# Fitting a minibinder to a thioesterase family protein

How can a small protein cover a surface where nonpolar side chains lie beside charged ones? Burying the former is favorable, but the latter lose their surrounding water and need polar partners in return. This is the problem posed by a site on a thioesterase family protein from Aestuariivirga. All structures and outcomes described here are computed predictions, plausible but untested by experiment.

Target sequence: MTNAKPFISSLQTVESQWTDYNGHLNMAYYAVLFDRGAEEMFEGFGLGADYVKRTNCTTFTLETHTTYANELKEGEQVRVETQIIGADAKRVHYVQQMFRGDTSYLASVLEVMISHVDMNIHRTAPWPADIQQKIDAMAEQHKAVPLPYQVGHKIGLPPPKK

Starting binder, 87 residues: MSVYERFAEILREARRDALREVFGDDPEAPADLDASLIDITLEVARAVADDPRRFKQGEAHLRALVLLAVRAARRGRPYRASIEFLQ

The binder engages the site mainly through helix 3, which runs from the target loop around Asp20, across Ala28 and Val32, to the acidic Asp35 and Glu39, neighbors of the basic Arg36. Each variant is built from and compared with the running best, initially the starting binder.

## 1. His61Arg and Arg71Ala

On binder helix 3, His61 hydrogen-bonds to target Asn26 and touches Ala28. Binder Arg71 forms salt bridges with target Asp35 and Glu39 while lying against Arg36.

Against the target, this variant is predicted to perform far worse than the running best. No reliable bound arrangement emerges. Alanine cannot keep the salt bridges, and arginine may fit poorly at position 61, but the effects cannot be separated here.

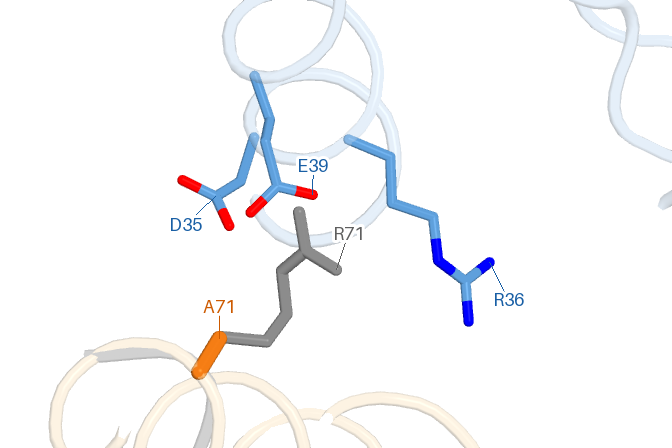
Arg71Ala overlaid on the earlier pose, with the old side chain gray, the new one orange, and target Asp35, Arg36 and Glu39 blue. In every panel, a dashed line is a polar contact in that particular model; a bond that most other predictions lack is treated as absent in the text.

## 2. Pro30Leu

Pro30 lies in a binder loop and has no stable contact with the target.

The Pro30Leu complex is predicted to hold together less tightly than the running best. Leucine finds no steady partner either, so contacts do not explain the decline. Proline restricts backbone motion, and the loop may benefit from that stiffness.

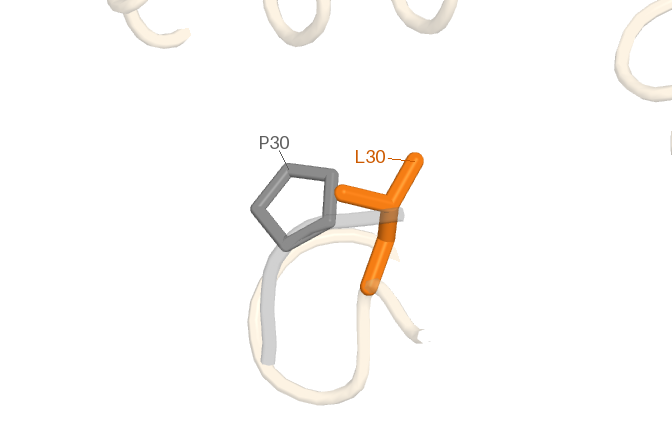
Pro30Leu, with no target residue near enough to draw.

## 3. Lys56Arg and Pro78Ile

Lys56, on binder helix 3, hydrogen-bonds to the target backbone at Ser16 and Thr19 and to the Thr19 side chain, and rests against Asp20 and Tyr21. Binder loop residue Pro78 grazes target Phe60.

Bearing these substitutions, the binder is expected to bind less strongly. Arg56 keeps the backbone bonds and packing but misses the Thr19 side chain, while Ile78 makes no lasting contact. The missing bond or a looser loop could be responsible.

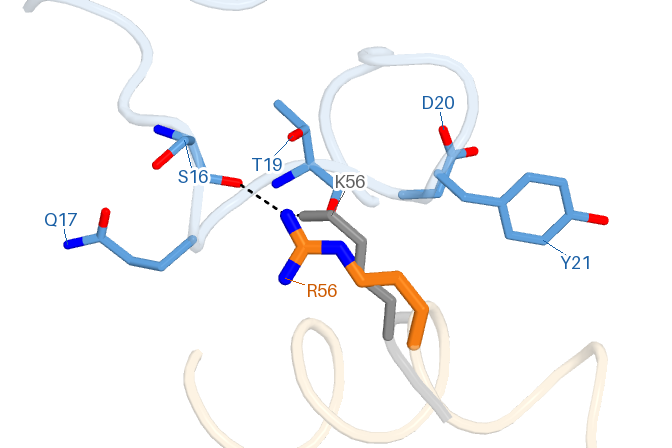
Lys56Arg beside target Ser16, Gln17, Thr19, Asp20 and Tyr21.

## 4. Arg63Trp

Arg63, on binder helix 3, lies against target Gln17 and Tyr29.

Under Arg63Trp, the modelled interface becomes much weaker, and the binder has no dependable placement. Arginine can bend around its neighbors, whereas tryptophan's broad, rigid ring may not fit the same space.

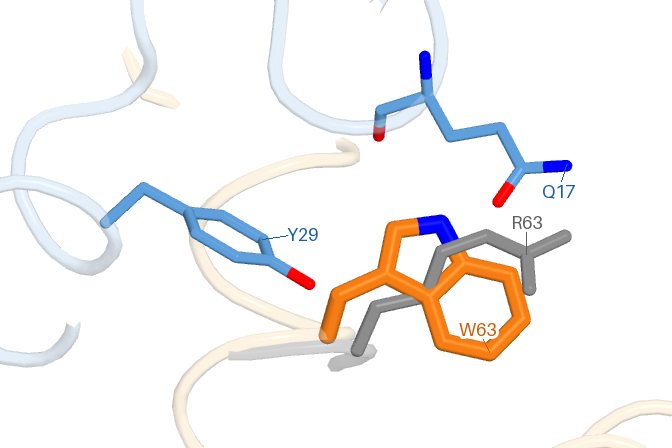
Arg63Trp overlaid on the earlier pose, near target Gln17 and Tyr29.

## 5. Arg74Gln

Consider Arg74Gln, late in binder helix 3, where arginine forms a salt bridge with target Glu39 and touches Ala49.

The mutation hurts predicted binding. Glutamine still meets Ala49 but, being neutral, gives up the salt bridge. Binder Lys56 also loses its hydrogen bond to the target's Thr19 side chain, so the cost may be partly indirect.

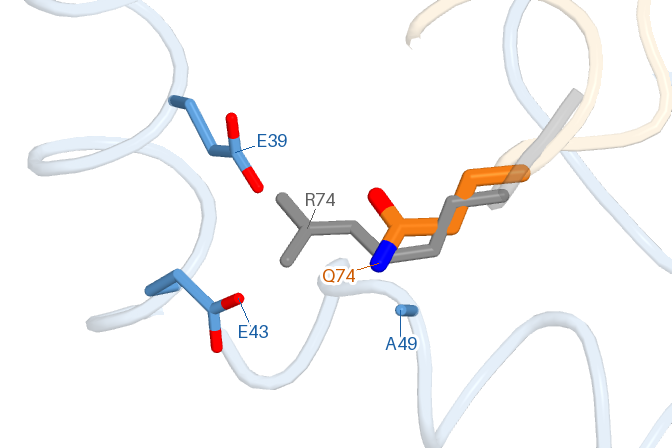
Arg74Gln with target Glu39, Glu43 and Ala49.

## 6. Glu28Ile and Phe85Leu

Both positions are in binder loops. Glu28 forms a salt bridge with target Lys53, while Phe85 has no consistent partner on the target.

In the prediction, this variant performs about on par with the running best, and it is not kept. Neither new residue steadily touches the target. The Lys53 bridge appears dispensable, as ion pairs exposed to water often are.

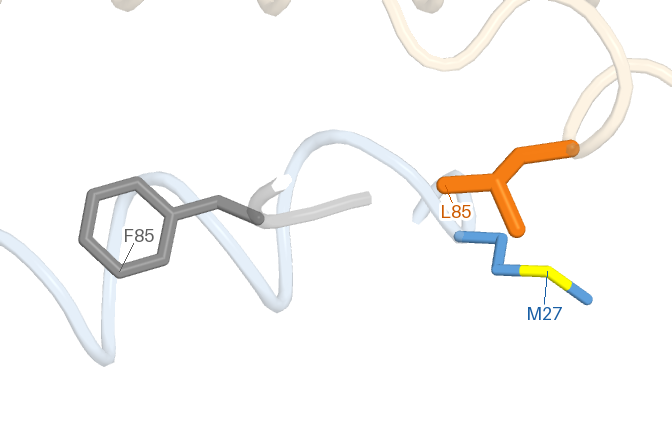
Phe85Leu near target Met27, with the old binder overlaid on the new pose.

## 7. Glu21Lys

From binder helix 1, Glu21 makes a salt bridge with target Arg36.

The Glu21Lys complex is computed to be far less tight than the running best, with no well-defined binding geometry. Reversing the charge probably turns attraction into repulsion, especially unwelcome because Arg36 already sits near the binder's positive Arg71.

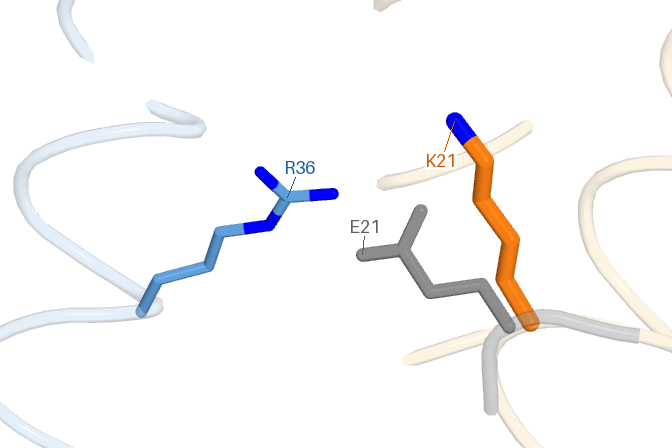
Glu21Lys and target Arg36.

## 8. Ala60Tyr and Gly76Trp

Ala60, on binder helix 3, nestles against target Trp18 and Asn26. Binder loop residue Gly76 only brushes target Val52 and Met119.

With these substitutions, the binder is predicted to bind far less strongly and cannot be placed with confidence. Tyrosine may overfill the room available to a methyl group, or tryptophan may disrupt a turn that relies on glycine's flexibility.

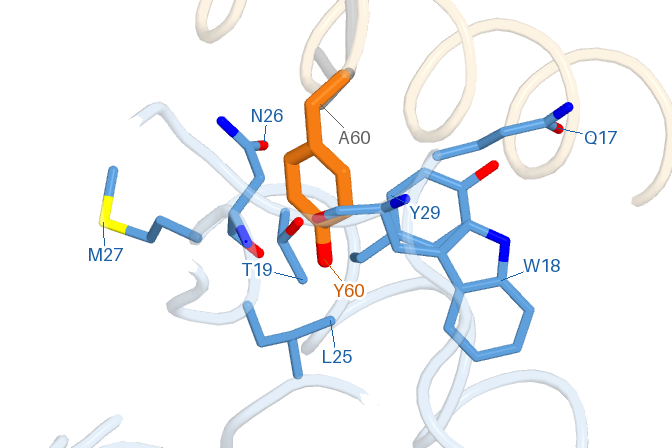
Ala60Tyr overlaid on the earlier pose, among target residues including Trp18, Thr19 and Asn26.

## 9. Arg63Glu and Leu68Lys

Along binder helix 3, Arg63 contacts target Gln17 and Tyr29, and Leu68 covers target Ala31, Val32 and Asp35.

Under this pair, the predicted interface weakens greatly, leaving no convincing bound structure. Burying lysine's charge against nonpolar side chains is likely costly even with Asp35 nearby, although the charge reversal at position 63 may also contribute.

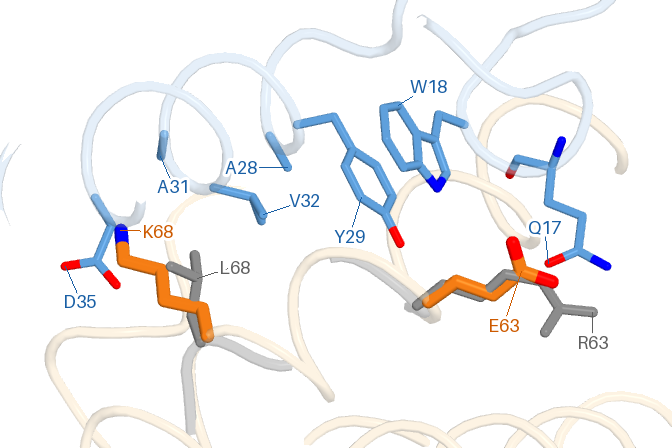
Leu68Lys and Arg63Glu overlaid on the earlier pose, near target residues including Gln17, Tyr29, Ala31, Val32 and Asp35.

## 10. Arg71Phe

Now take Arg71Phe, which changes only the binder arginine that pairs with target Asp35 and Glu39.

It severely hurts predicted binding, and the binder's position becomes uncertain. Phenylalanine offers bulk but no charge for the acids. Together with the earlier variant containing Arg71Ala, this suggests that the salt bridges outweigh any repulsion from target Arg36.

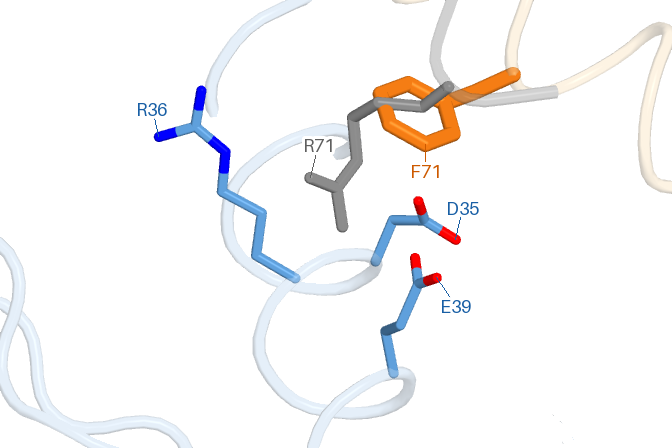
Arg71Phe with target Asp35, Arg36 and Glu39.

## 11. Gln57Glu and Ala69Arg

Both mutations fall in binder helix 3. Gln57 touches target Asp20, while Ala69 has no regular target contact.

Against the target, this variant is predicted to perform better, and it becomes the running best, carrying both mutations forward. Glu57 still touches Asp20, and Arg69 has no steady target partner. Binder His61 loses its hold on target Asn26 and Ala28, and binder Arg74 its salt bridge to Glu39.

These contacts do not explain the gain, particularly with one acid now beside another. An effect within the binder is possible, but neither mutation can be credited alone.

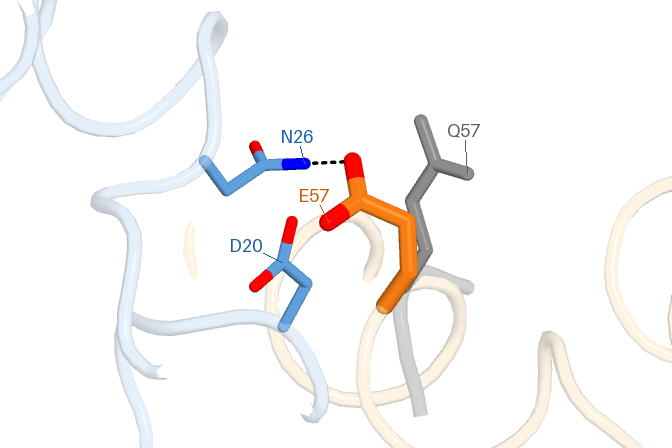
Gln57Glu beside target Asp20 and Asn26.

## 12. Phe85Ala

In the new running best, binder loop residue Phe85 rests against target Phe60, Val117, Met119 and His122.

The Phe85Ala complex is predicted to be about as tight as the running best, which stays unchanged. Alanine retains none of that packing. A ring near a mobile chain end may gain little overall from settling onto the target.

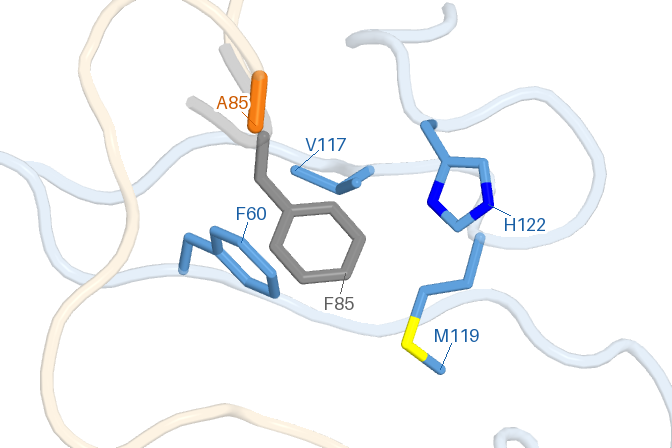
Phe85Ala with target Phe60, Val117, Met119 and His122.

## 13. Ala64Trp and Leu68Val

In the middle of binder helix 3, Ala64 sits against target Ala28 and Tyr29, and Leu68 against target Ala31 and Val32.

Carrying both substitutions, the binder is expected to bind much less strongly. No trustworthy complex results. Tryptophan may wedge the surfaces apart, while valine has less reach than leucine and suits a helix less well.

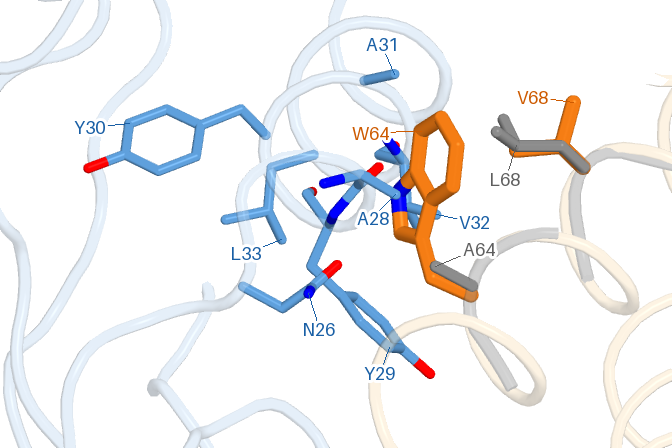
Ala64Trp and Leu68Val overlaid on the earlier pose, with target residues including Ala28, Tyr29, Ala31 and Val32.

## 14. Phe55Leu

Phe55, early in binder helix 3, makes no sustained target contact.

Under Phe55Leu, the modelled interface becomes neither clearly stronger nor weaker, and the mutation is not kept. Leucine also lacks a steady partner. Binder His61 regains its contacts with target Asn26 and Ala28, while binder Lys56 loses its bond to the Thr19 side chain, changes that may offset each other.

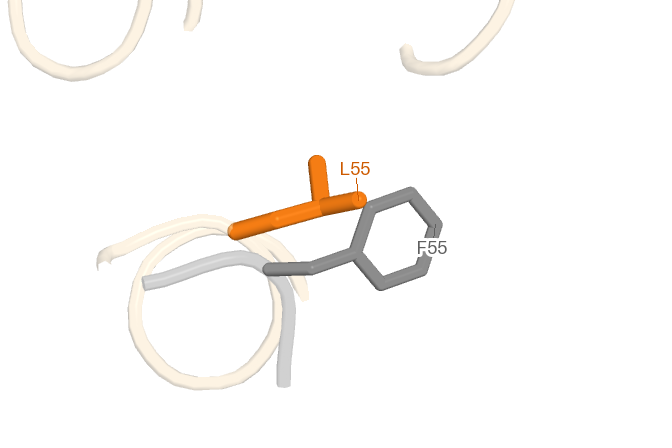
Phe55Leu, with no target residue close enough to show.

## 15. Glu21Met and Arg77Phe

Turn to Glu21Met with Arg77Phe. Binder Glu21 pairs with target Arg36, and Arg77, in the loop after helix 3, leans on target Phe60.

Together they badly hurt predicted binding, leaving the bound orientation unresolved. Methionine, like lysine before it, cannot supply the negative charge that Arg36 seems to favor, though Phe77 may share the blame.

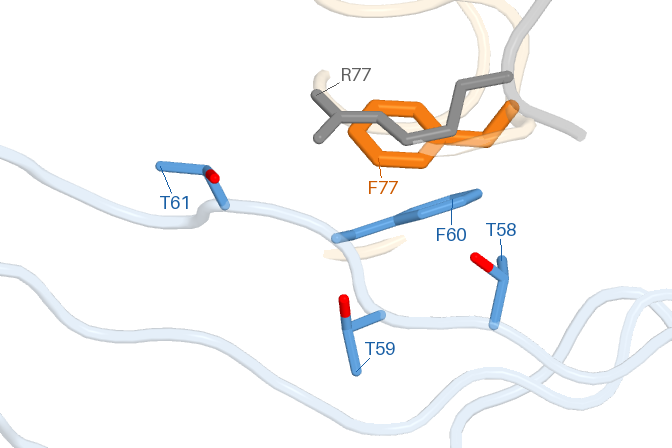
Arg77Phe beside target Thr58, Thr59, Phe60 and Thr61.

## 16. Leu42Glu

Leu42 belongs to binder helix 2 and has no persistent target contact.

This variant's predicted performance is far worse than that of the running best. Glu42 does not engage the target either. Binder Arg53 and His61 gain contact with target Tyr21 and Ala28, respectively, while binder Lys56 loses its Thr19 side-chain bond and binder Arg63 leaves Tyr29. One reading is that the new charge disturbs the binder's own packing and shifts helix 3.

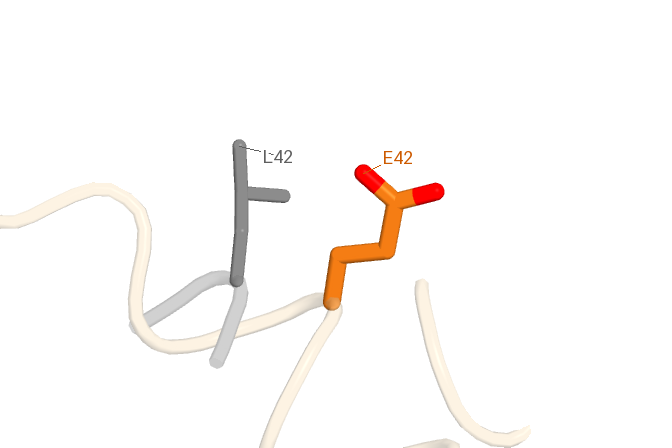
Leu42Glu, with no target residue within drawing distance.

## 17. His61Trp and Ala64Glu

Binder His61 only skims target Asn26 and Ala28 in the running best, while Ala64, a helical turn away, meets target Ala28 and Tyr29.

The resulting complex is predicted to be far less tight, with no settled geometry. As with Ala64Trp, a larger residue at position 64 may crowd the interface, but the accompanying mutation prevents a firm assignment.

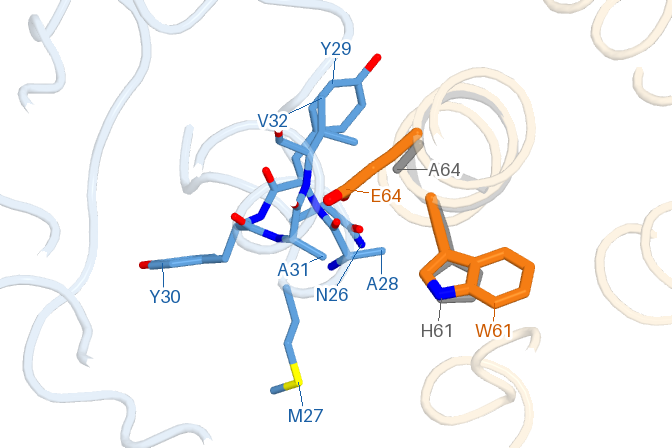
Ala64Glu and His61Trp overlaid on the earlier pose, near target residues including Asn26, Ala28 and Tyr29.

## 18. Arg77Gln

Binder loop residue Arg77 lies against Phe60 on a target strand.

Bearing Arg77Gln, the binder is predicted to bind more strongly and becomes the running best. Gln77 hydrogen-bonds to the backbone and side chain of target Thr59. Its amide can both donate and accept hydrogen bonds, which probably suits this strand.

Other shifts may also matter. Binder His61 recovers its bond to target Asn26 and packs against Asn26 and Ala28, while binder Arg63 leaves target Tyr29 and binder Phe85 leaves target Phe60 and His122.

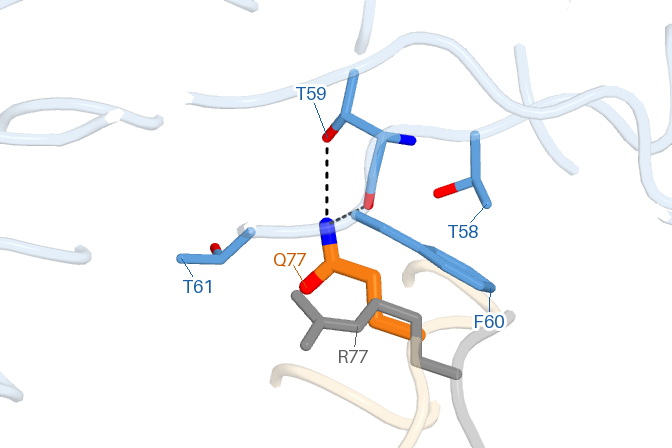
Arg77Gln beside target Thr58, Thr59, Phe60 and Thr61.

## What this target wants from a binder

The overall best design carries Gln57Glu, Ala69Arg and Arg77Gln. It is predicted to bind far better than the starting binder, with a confidently modelled interface.

Final sequence: MSVYERFAEILREARRDALREVFGDDPEAPADLDASLIDITLEVARAVADDPRRFKEGEAHLRALVLLRVRAARRGQPYRASIEFLQ

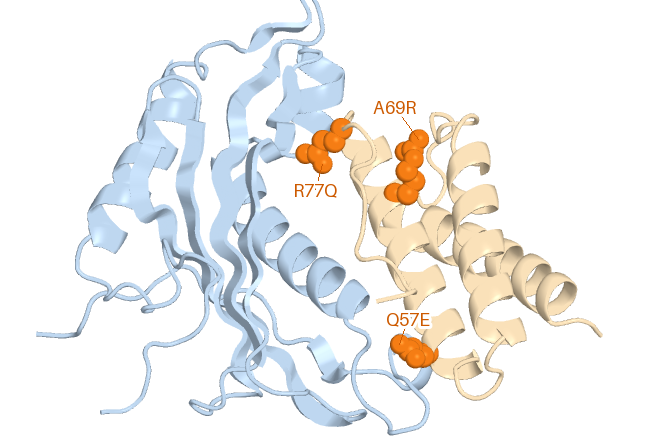
The final complex, with the target pale blue, the binder pale orange and side chains that differ from the start as orange spheres.

The predictions favor matched charges: binder Glu21 opposite target Arg36, and binder Arg71 opposite Asp35 and Glu39. Binder Arg75 pairs with the same acids but is untested, and arginine is preferred to glutamine at position 74, although its salt bridge does not persist.

Along helix 3, they favor small residues at 60 and 64, nonpolar leucine at 68, histidine at 61 and lysine at 56, all inferred from paired mutations. In the following loop, they favor a hydrogen-bonding glutamine at 77. Glu57 and Arg69 are supported only as a pair, while binder positions 28, 55 and 85 tolerate the replacements tried.

The predictions argue against removing or reversing the charges at binder positions 21 and 71, and against putting large rings on the contact face of helix 3, most clearly at 63. They also favor keeping Pro30 and Leu42, which may support the binder's shape without steadily touching the target.